# A helical minibinder against a Thermoplasmata FeoA domain

An arginine on one strand of the FeoA domain protein from Thermoplasmata marks this binding site, offering a charged tip, a long aliphatic stem and backbone groups that can form hydrogen bonds. Around it lie nonpolar side chains, short loops and part of a helix. Structures and binding effects here are all computed, and none of these binders has been made or tested.

Target sequence: MQSTTAASADRGIPISLAKAGECGTVVRITGDAGTRKFLTDLGFTVGAQVQAVTDVKGSKILAVRGSRIAVDSRMASKIYFRPE

Starting binder: LEELIEKLEKSDDVTKKDLIEVANAQIDRFKEIAKEKKISIEKYIEGFKEFVRLFKRLAKVLKRVLKKKPELKPLIDNIFFAFELMRDSLKNN

Backbone model:
């Protein structure tokens, strides 16, 4: 069971806070235009299903659109997802 | 992993799906090797050496693919980044 409040569920939480195995839907990508394009090119778009697969030395391996994508902690903090 | 790399080495038309498959397999192999450290140091060392050797082969394929299909650059760059992250994680153990 998620401990997220209704308001947080509407806006999502940064995926950097996700626990291993946690799934959800991307609701927002933040950062400047270059950052948003970089993340979008890797498959992180609003509405995409995403899963936090594992952590490696502070970076995360995320599953999105069938791909497993490595992101550092700064980039993970720019991807907001709504936990299922 | 090695079978997927061999497939890519022989292919004239590497697709995004092919890259996704090999990237996923690489991460699966990393997780297997990481588990071996606490079970068999010999298998861990063997796995790490193989992981690096196989990536050298994959890197040559990925550079060839990038020249033909520059639109795949974000995924290819991430495969390299993920390898470095995983290699450094295994090496420090």

The binder meets the site with helices 2 and 4. Each mutant is built on the current lead, the best design up to that point, and compared with it. Replacements are always in the binder.

## Helix 2 and the target's Arg68

Phenylalanine in place of Asn24 comes paired with valine in place of Leu85. Asn24 hydrogen-bonds to the backbone of target Gly66 and Arg68, and Leu85 rests on target Val56 and Ser59. The mutant comes out far behind in the prediction, with no reliable binding arrangement. A phenyl ring cannot make asparagine's hydrogen bonds, although the shorter residue at 85 may also matter.

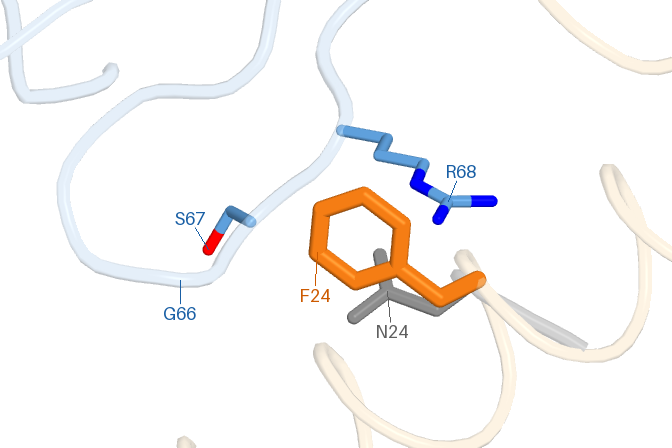
Phenylalanine in place of Asn24, laid onto the earlier pose by target Gly66, Ser67 and Arg68, with the old side chain gray, the new one orange and target residues blue. Only one of the repeated predictions is pictured each time, with dashes for its possible hydrogen bonds; some don't hold up in repeat predictions, and the text doesn't count them.

The next mutant has glutamate in place of Lys7, which has no lasting target contact, and valine in place of Ile27, which lies against target Ile61 and Arg68. It is predicted to stabilize the complex and becomes the current lead. Val27 keeps both partners. Binder Asn78 now packs against target Ala70 and binder Met86 against Ile61, while binder Ser89 eases off target Lys57. A smaller side chain may let the helices settle closer, but the charge reversal at 7 could contribute too.

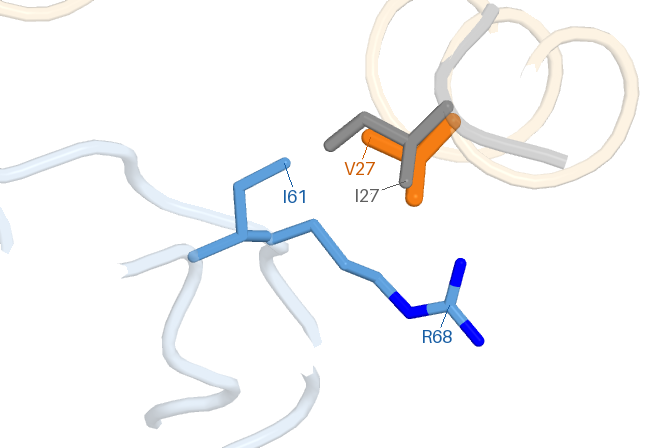
Valine in place of Ile27, with target Ile61 and Arg68.

Leucine in place of Asn24, glutamate in place of Asp28 and valine in place of Pro74 are tried together. Asn24 bonds to the target backbone, Asp28 forms a salt bridge with target Arg68, and Pro74 sits on target Asp41 and Leu42. A much weaker binder is expected, and its position on the target is uncertain. Glutamate preserves the charge, but leucine gives up the amide at 24, a plausible cause among the three.

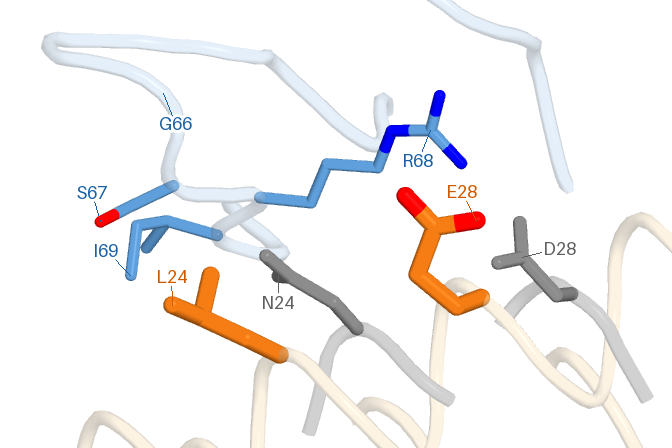
Leucine in place of Asn24 and glutamate in place of Asp28, beside target Gly66, Ser67, Arg68 and Ile69.

## Helix 4 and its neighbors on helix 2

Another mutant carries asparagine in place of Ile20, isoleucine in place of Pro74 and serine in place of Asn78. On the target, Ile20 touches Ser67, Pro74 touches Asp41 and Leu42, and Asn78 packs against Ile69 and Ala70 while hydrogen-bonding to the Ala70 backbone. The combination is predicted to destabilize the complex greatly, leaving no dependable pose. Serine may be too short to reach that backbone, though no replacement is isolated here.

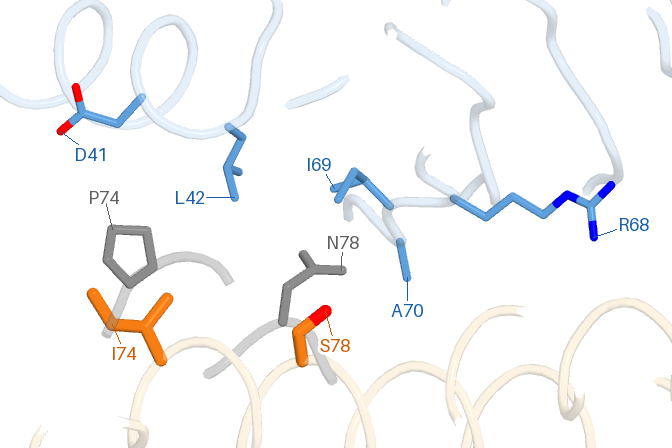
Serine in place of Asn78 and isoleucine in place of Pro74, near target Asp41, Leu42, Arg68, Ile69 and Ala70.

Leucine in place of Ser89 alters a residue that only grazes target Val56 and Lys57. This mutant comes out far behind in the prediction and cannot be placed with confidence. Such light contacts hardly explain the loss, but there may be little room for a bulky group here.

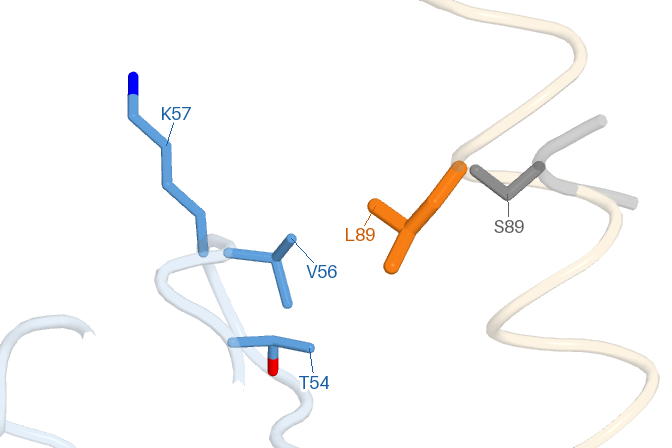
Leucine in place of Ser89, with target Thr54, Val56 and Lys57.

Lysine in place of Val27 is combined with methionine in place of both Leu75 and Leu85. Val27 contacts target Ile61 and Arg68, Leu75 brushes target Leu42 and Ile69, and Leu85 contacts target Val56 and Ser59. The mutant is expected to be a far weaker binder, without a settled pose. Lysine would bring positive charge next to Arg68 and a nonpolar isoleucine, which seems unfavorable, though the methionines may share the blame.

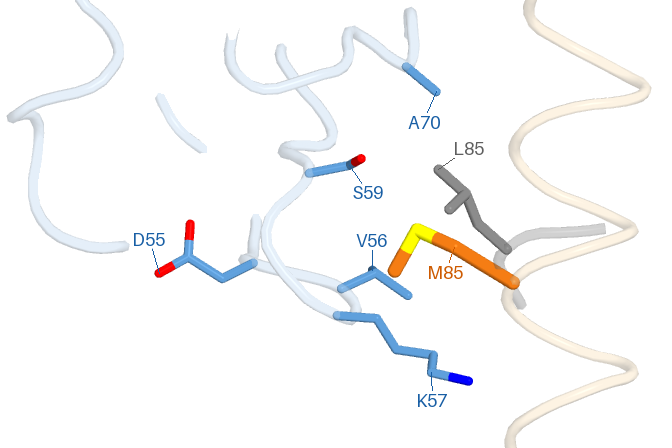
Methionine in place of Leu85, overlaid on the earlier pose with target Asp55, Val56, Lys57, Ser59 and Ala70.

With leucine in place of Val27 and histidine in place of Pro74, the contacts in question are target Ile61 and Arg68 for the valine, and Asp41 and Leu42 for the proline. The pair is predicted to destabilize the complex severely, and no trustworthy arrangement emerges. Leucine's different branching may fit poorly, or helix 4 may need proline's compact, rigid ring.

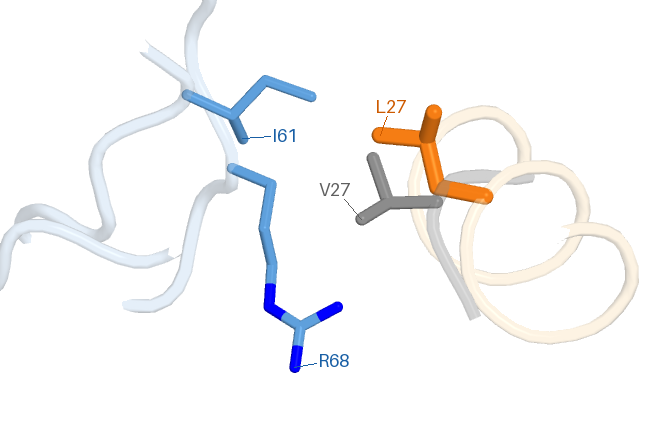
Leucine in place of Val27, superimposed on the earlier pose by target Ile61 and Arg68.

The following mutant puts leucine in place of Asp28, aspartate in place of Asn78 and arginine in place of Phe81. Asp28 pairs with target Arg68, Asn78 bonds to the target's Ala70 backbone, and Phe81 covers target Ala70, Val71 and Asp72. It comes out far behind in the prediction, with its placement unresolved. Any of these could be costly: leucine cannot form a salt bridge, aspartate lacks the amide's hydrogen-bond donor, and arginine puts charge on a largely nonpolar patch.

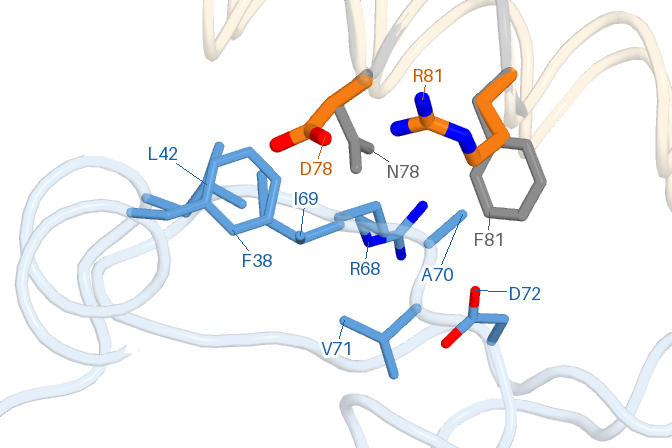
Aspartate in place of Asn78 and arginine in place of Phe81, laid onto the earlier pose near target Leu42, Ile69, Ala70, Val71 and Asp72.

## The patches around target Leu42, Ile61 and Ala70

Valine in place of Leu75 shortens a side chain in light contact with target Leu42 and Ile69. A weaker binder is expected. Val75 still brushes Leu42 but misses Ile69, and binder Pro74 loses its packing against target Asp41. Leucine's reach may help seat this end of helix 4.

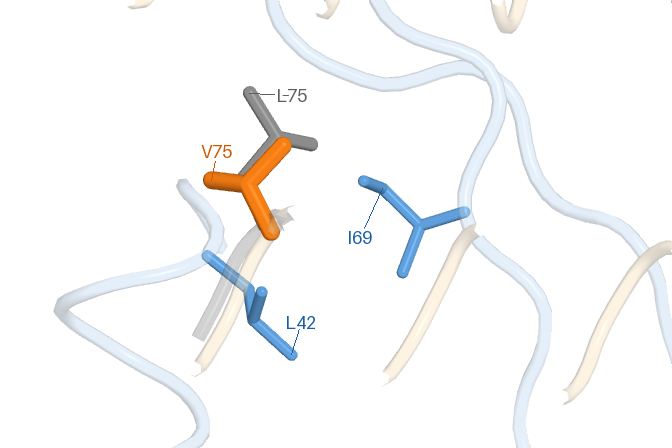
Valine in place of Leu75, with target Leu42 and Ile69.

Methionine in place of Val27, lysine in place of Pro74 and threonine in place of Leu85 arrive together. The old residues lean on the target at Ile61 and Arg68, at Asp41 and Leu42, and at Val56 and Ser59, respectively. The mutant is predicted to destabilize the complex heavily and yields no credible pose. With three packing contacts disturbed at once, the cause cannot be assigned.

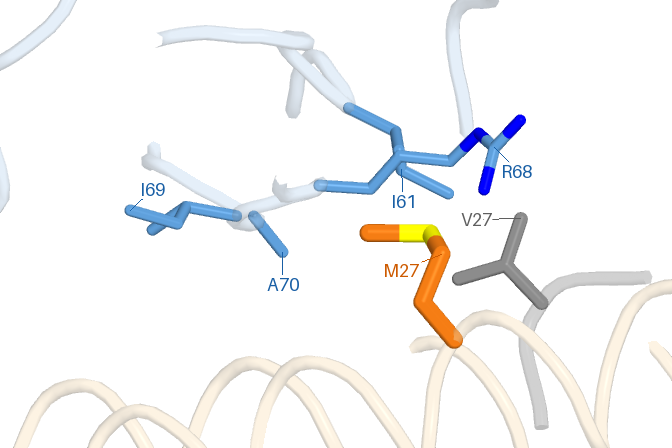
Methionine in place of Val27, among target Ile61, Arg68, Ile69 and Ala70.

Isoleucine in place of Leu75 changes the shape, but not the size, of the residue skimming target Leu42 and Ile69. It comes out behind in the prediction. Like valine, it keeps only the light touch on Leu42, suggesting that side chains branched close to the backbone suit this position less well.

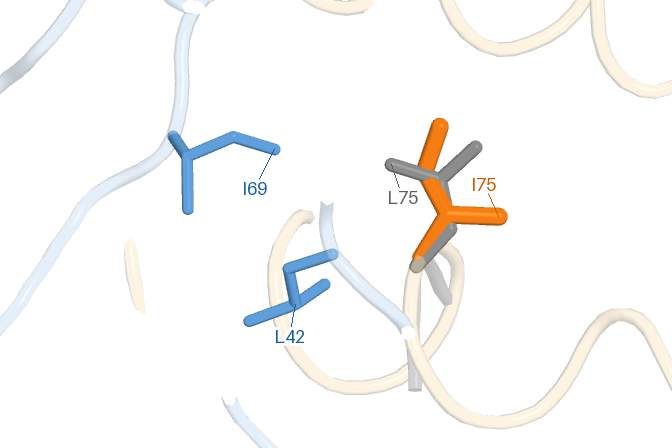
Isoleucine in place of Leu75, beside target Leu42 and Ile69.

Leucine in place of Phe81 is paired with glycine in place of Ala82. The phenyl ring spans target Ala70, Val71 and Asp72, while Ala82 just reaches Ala70. This is expected to be a much weaker binder, and its pose is unreliable. Leucine offers less flat surface and glycine tends to loosen helices, so either may be responsible.

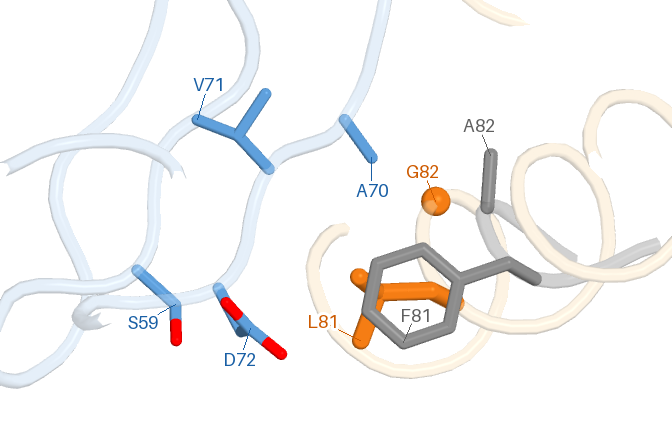
Leucine in place of Phe81 and glycine in place of Ala82, with target Ser59, Ala70, Val71 and Asp72.

Glutamine in place of Val27 tests the contact with target Ile61 and Arg68 on its own. The prediction puts it far behind. Gln27 still meets Arg68 but loses Ile61, while binder Asn24 stops packing against Arg68 and binder Met86 against Ile61. A longer, polar side chain probably fits this nonpolar spot badly and unsettles its neighbors.

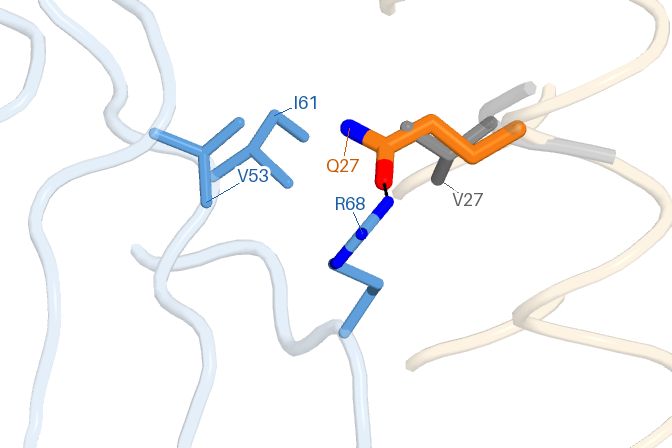
Glutamine in place of Val27, near target Val53, Ile61 and Arg68.

Alanine in place of Phe81 removes the ring lying over target Ala70, Val71 and Asp72. This single replacement is predicted to destabilize the complex sharply, and no convincing pose remains. The ring's broad contact appears to be an anchor.

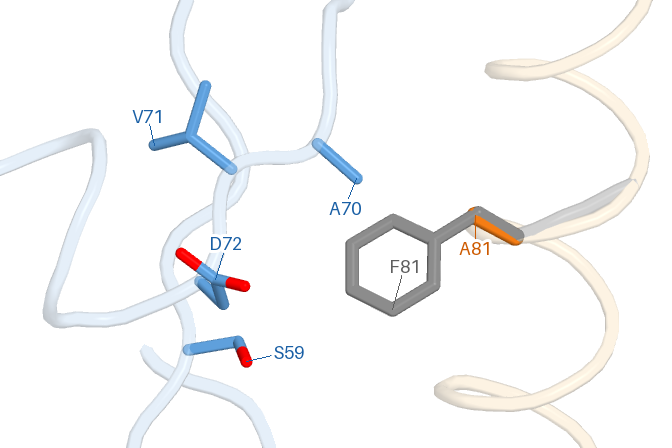
Alanine in place of Phe81, overlaid on the earlier pose with target Ser59, Ala70, Val71 and Asp72.

## The target's Ser67 and the surface around Val56

One mutant combines asparagine in place of Ile20, leucine in place of Phe48 and isoleucine in place of Leu85. Ile20 rests on target Ser67, Phe48 in helix 3 makes no persistent target contact, and Leu85 meets target Val56 and Ser59. It is expected to be a stronger binder and becomes the current lead, with all three carried forward.

Asn20 adds a hydrogen bond to Ser67, Leu48 stays off the target, and Ile85 keeps Val56 but loses Ser59. Binder Asn78 gains target Leu42 and binder Ser89 regains Lys57, while binder Met86 leaves Ile61. An amide is a natural partner for serine, though its share of the gain is unknown. Its presence in an earlier losing mutant now points suspicion at that mutant's replacements at 74 and 78.

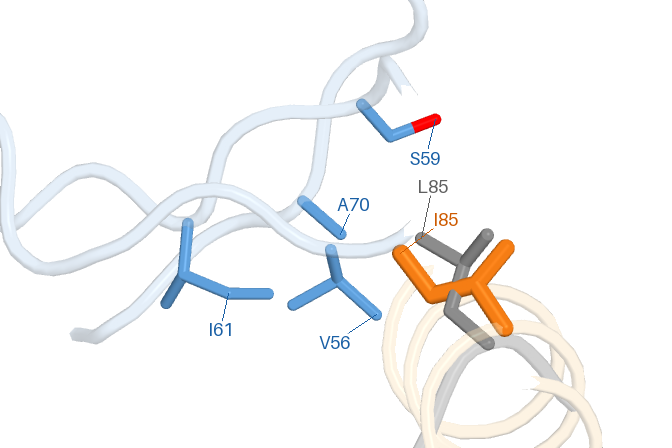
Isoleucine in place of Leu85, with target Val56, Ser59, Ile61 and Ala70.

Valine in place of Ala82 enlarges a residue that just reaches target Ala70. The mutant comes out far behind in the prediction. Val82 grazes target Ile61, Arg68 and Ala70, binder Asn78 gains a hydrogen bond to the Arg68 backbone, and binder Ile85 picks up Ser59 and Ile61. However, binder Asn24 loses a backbone hydrogen bond with Arg68, and binder Phe30 and Pro74 come off target Val56 and Asp41, respectively. The added bulk may act as a wedge that shifts both helices.

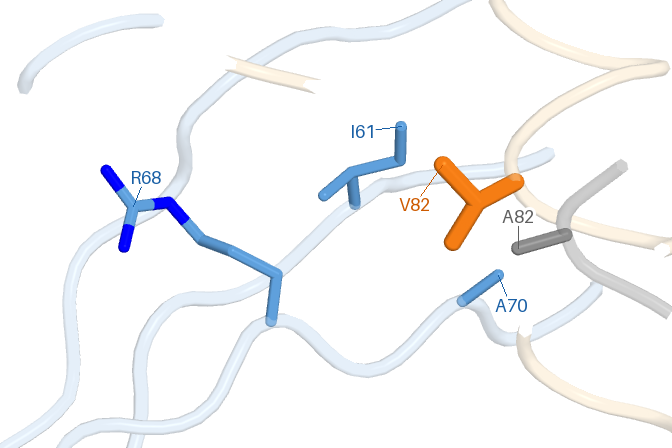
Valine in place of Ala82, among target Ile61, Arg68 and Ala70.

Alanine in place of Met86 trims a side chain with only a faint contact to target Val56. A far weaker binder is expected, with no well-defined placement. That contact does not account for the result, so methionine may also support the binder's own packing.

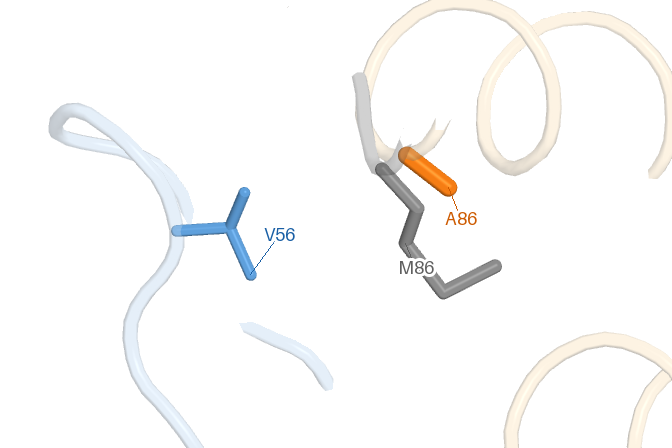
Alanine in place of Met86, beside target Val56.

Leucine in place of Ile85, which sits on target Val56, restores the starting residue. It is predicted to stabilize the complex, and this mutant becomes the current lead. Leu85 reaches both Val56 and Ser59. Binder Asn24 gains packing against target Ser67, while binder Asn78 loses its packing against Ala70. Leucine's shape seems to span this surface better, which suggests that the preceding lead gained through position 20, position 48 or both.

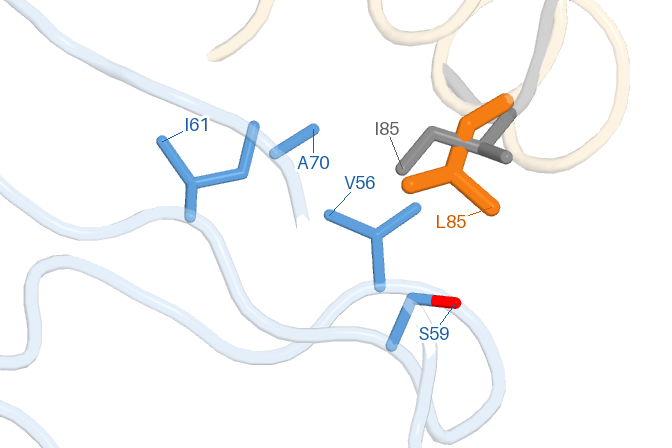
Leucine in place of Ile85, with target Val56, Ser59, Ile61 and Ala70.

Arginine in place of Lys31 accompanies valine in place of Met86. The old residues make only glancing contacts, with target Val53 and Val56 respectively. The mutant comes out far behind in the prediction and lacks a reliable pose. The contacts offer little explanation, but shortening Met86 is a suspect, given the alanine result.

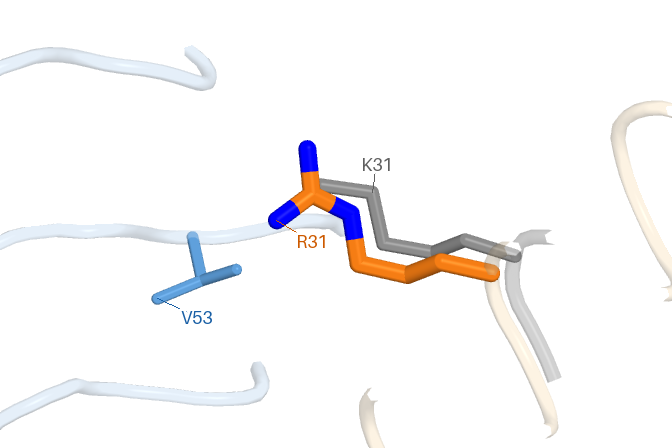
Arginine in place of Lys31, next to target Val53.

## The interface as a whole

The best design is the one with Leu85 restored. It differs from the start by Glu7, Asn20, Val27 and Leu48, comes out far ahead of it in the prediction, and has a confidently modelled interface.

Final binder: LEELIEELEKSDDVTKKDLNEVANAQVDRFKEIAKEKKISIEKYIEGLKEFVRLFKRLAKVLKRVLKKKPELKPLIDNIFFAFELMRDSLKNN

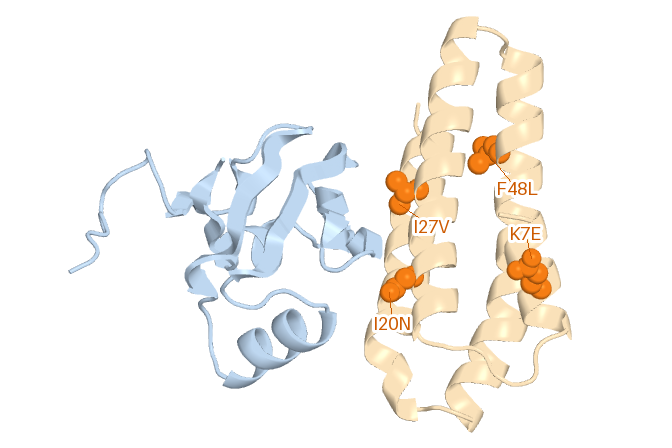
The whole final complex, with the target pale blue, the binder pale orange and side chains that differ from the start as orange spheres.

On helix 2, the predictions favor a polar set of partners for the target's Gly66 to Arg68 segment: asparagine at 20 for Ser67, asparagine at 24 for the backbone, and aspartate at 28 for the arginine's charge. Support for each comes from modelled contacts and combined replacements. Position 27 suits a compact nonpolar residue against target Ile61 and Arg68, and binder Phe30 covers target Val56.

On helix 4, they favor the aromatic ring at 81 over target Ala70 and Val71, leucine at 85 across Val56 and Ser59, and leucine at 75 near Leu42. The best design also retains Pro74 against target Asp41 and Asn78 bonded to the Ala70 backbone. The predictions argue against glutamine at 27, valine or isoleucine at 75, added bulk at 82 or 89, and cutting back Phe81 or Met86. Even residues that scarcely reach this target can matter greatly to the predicted binding.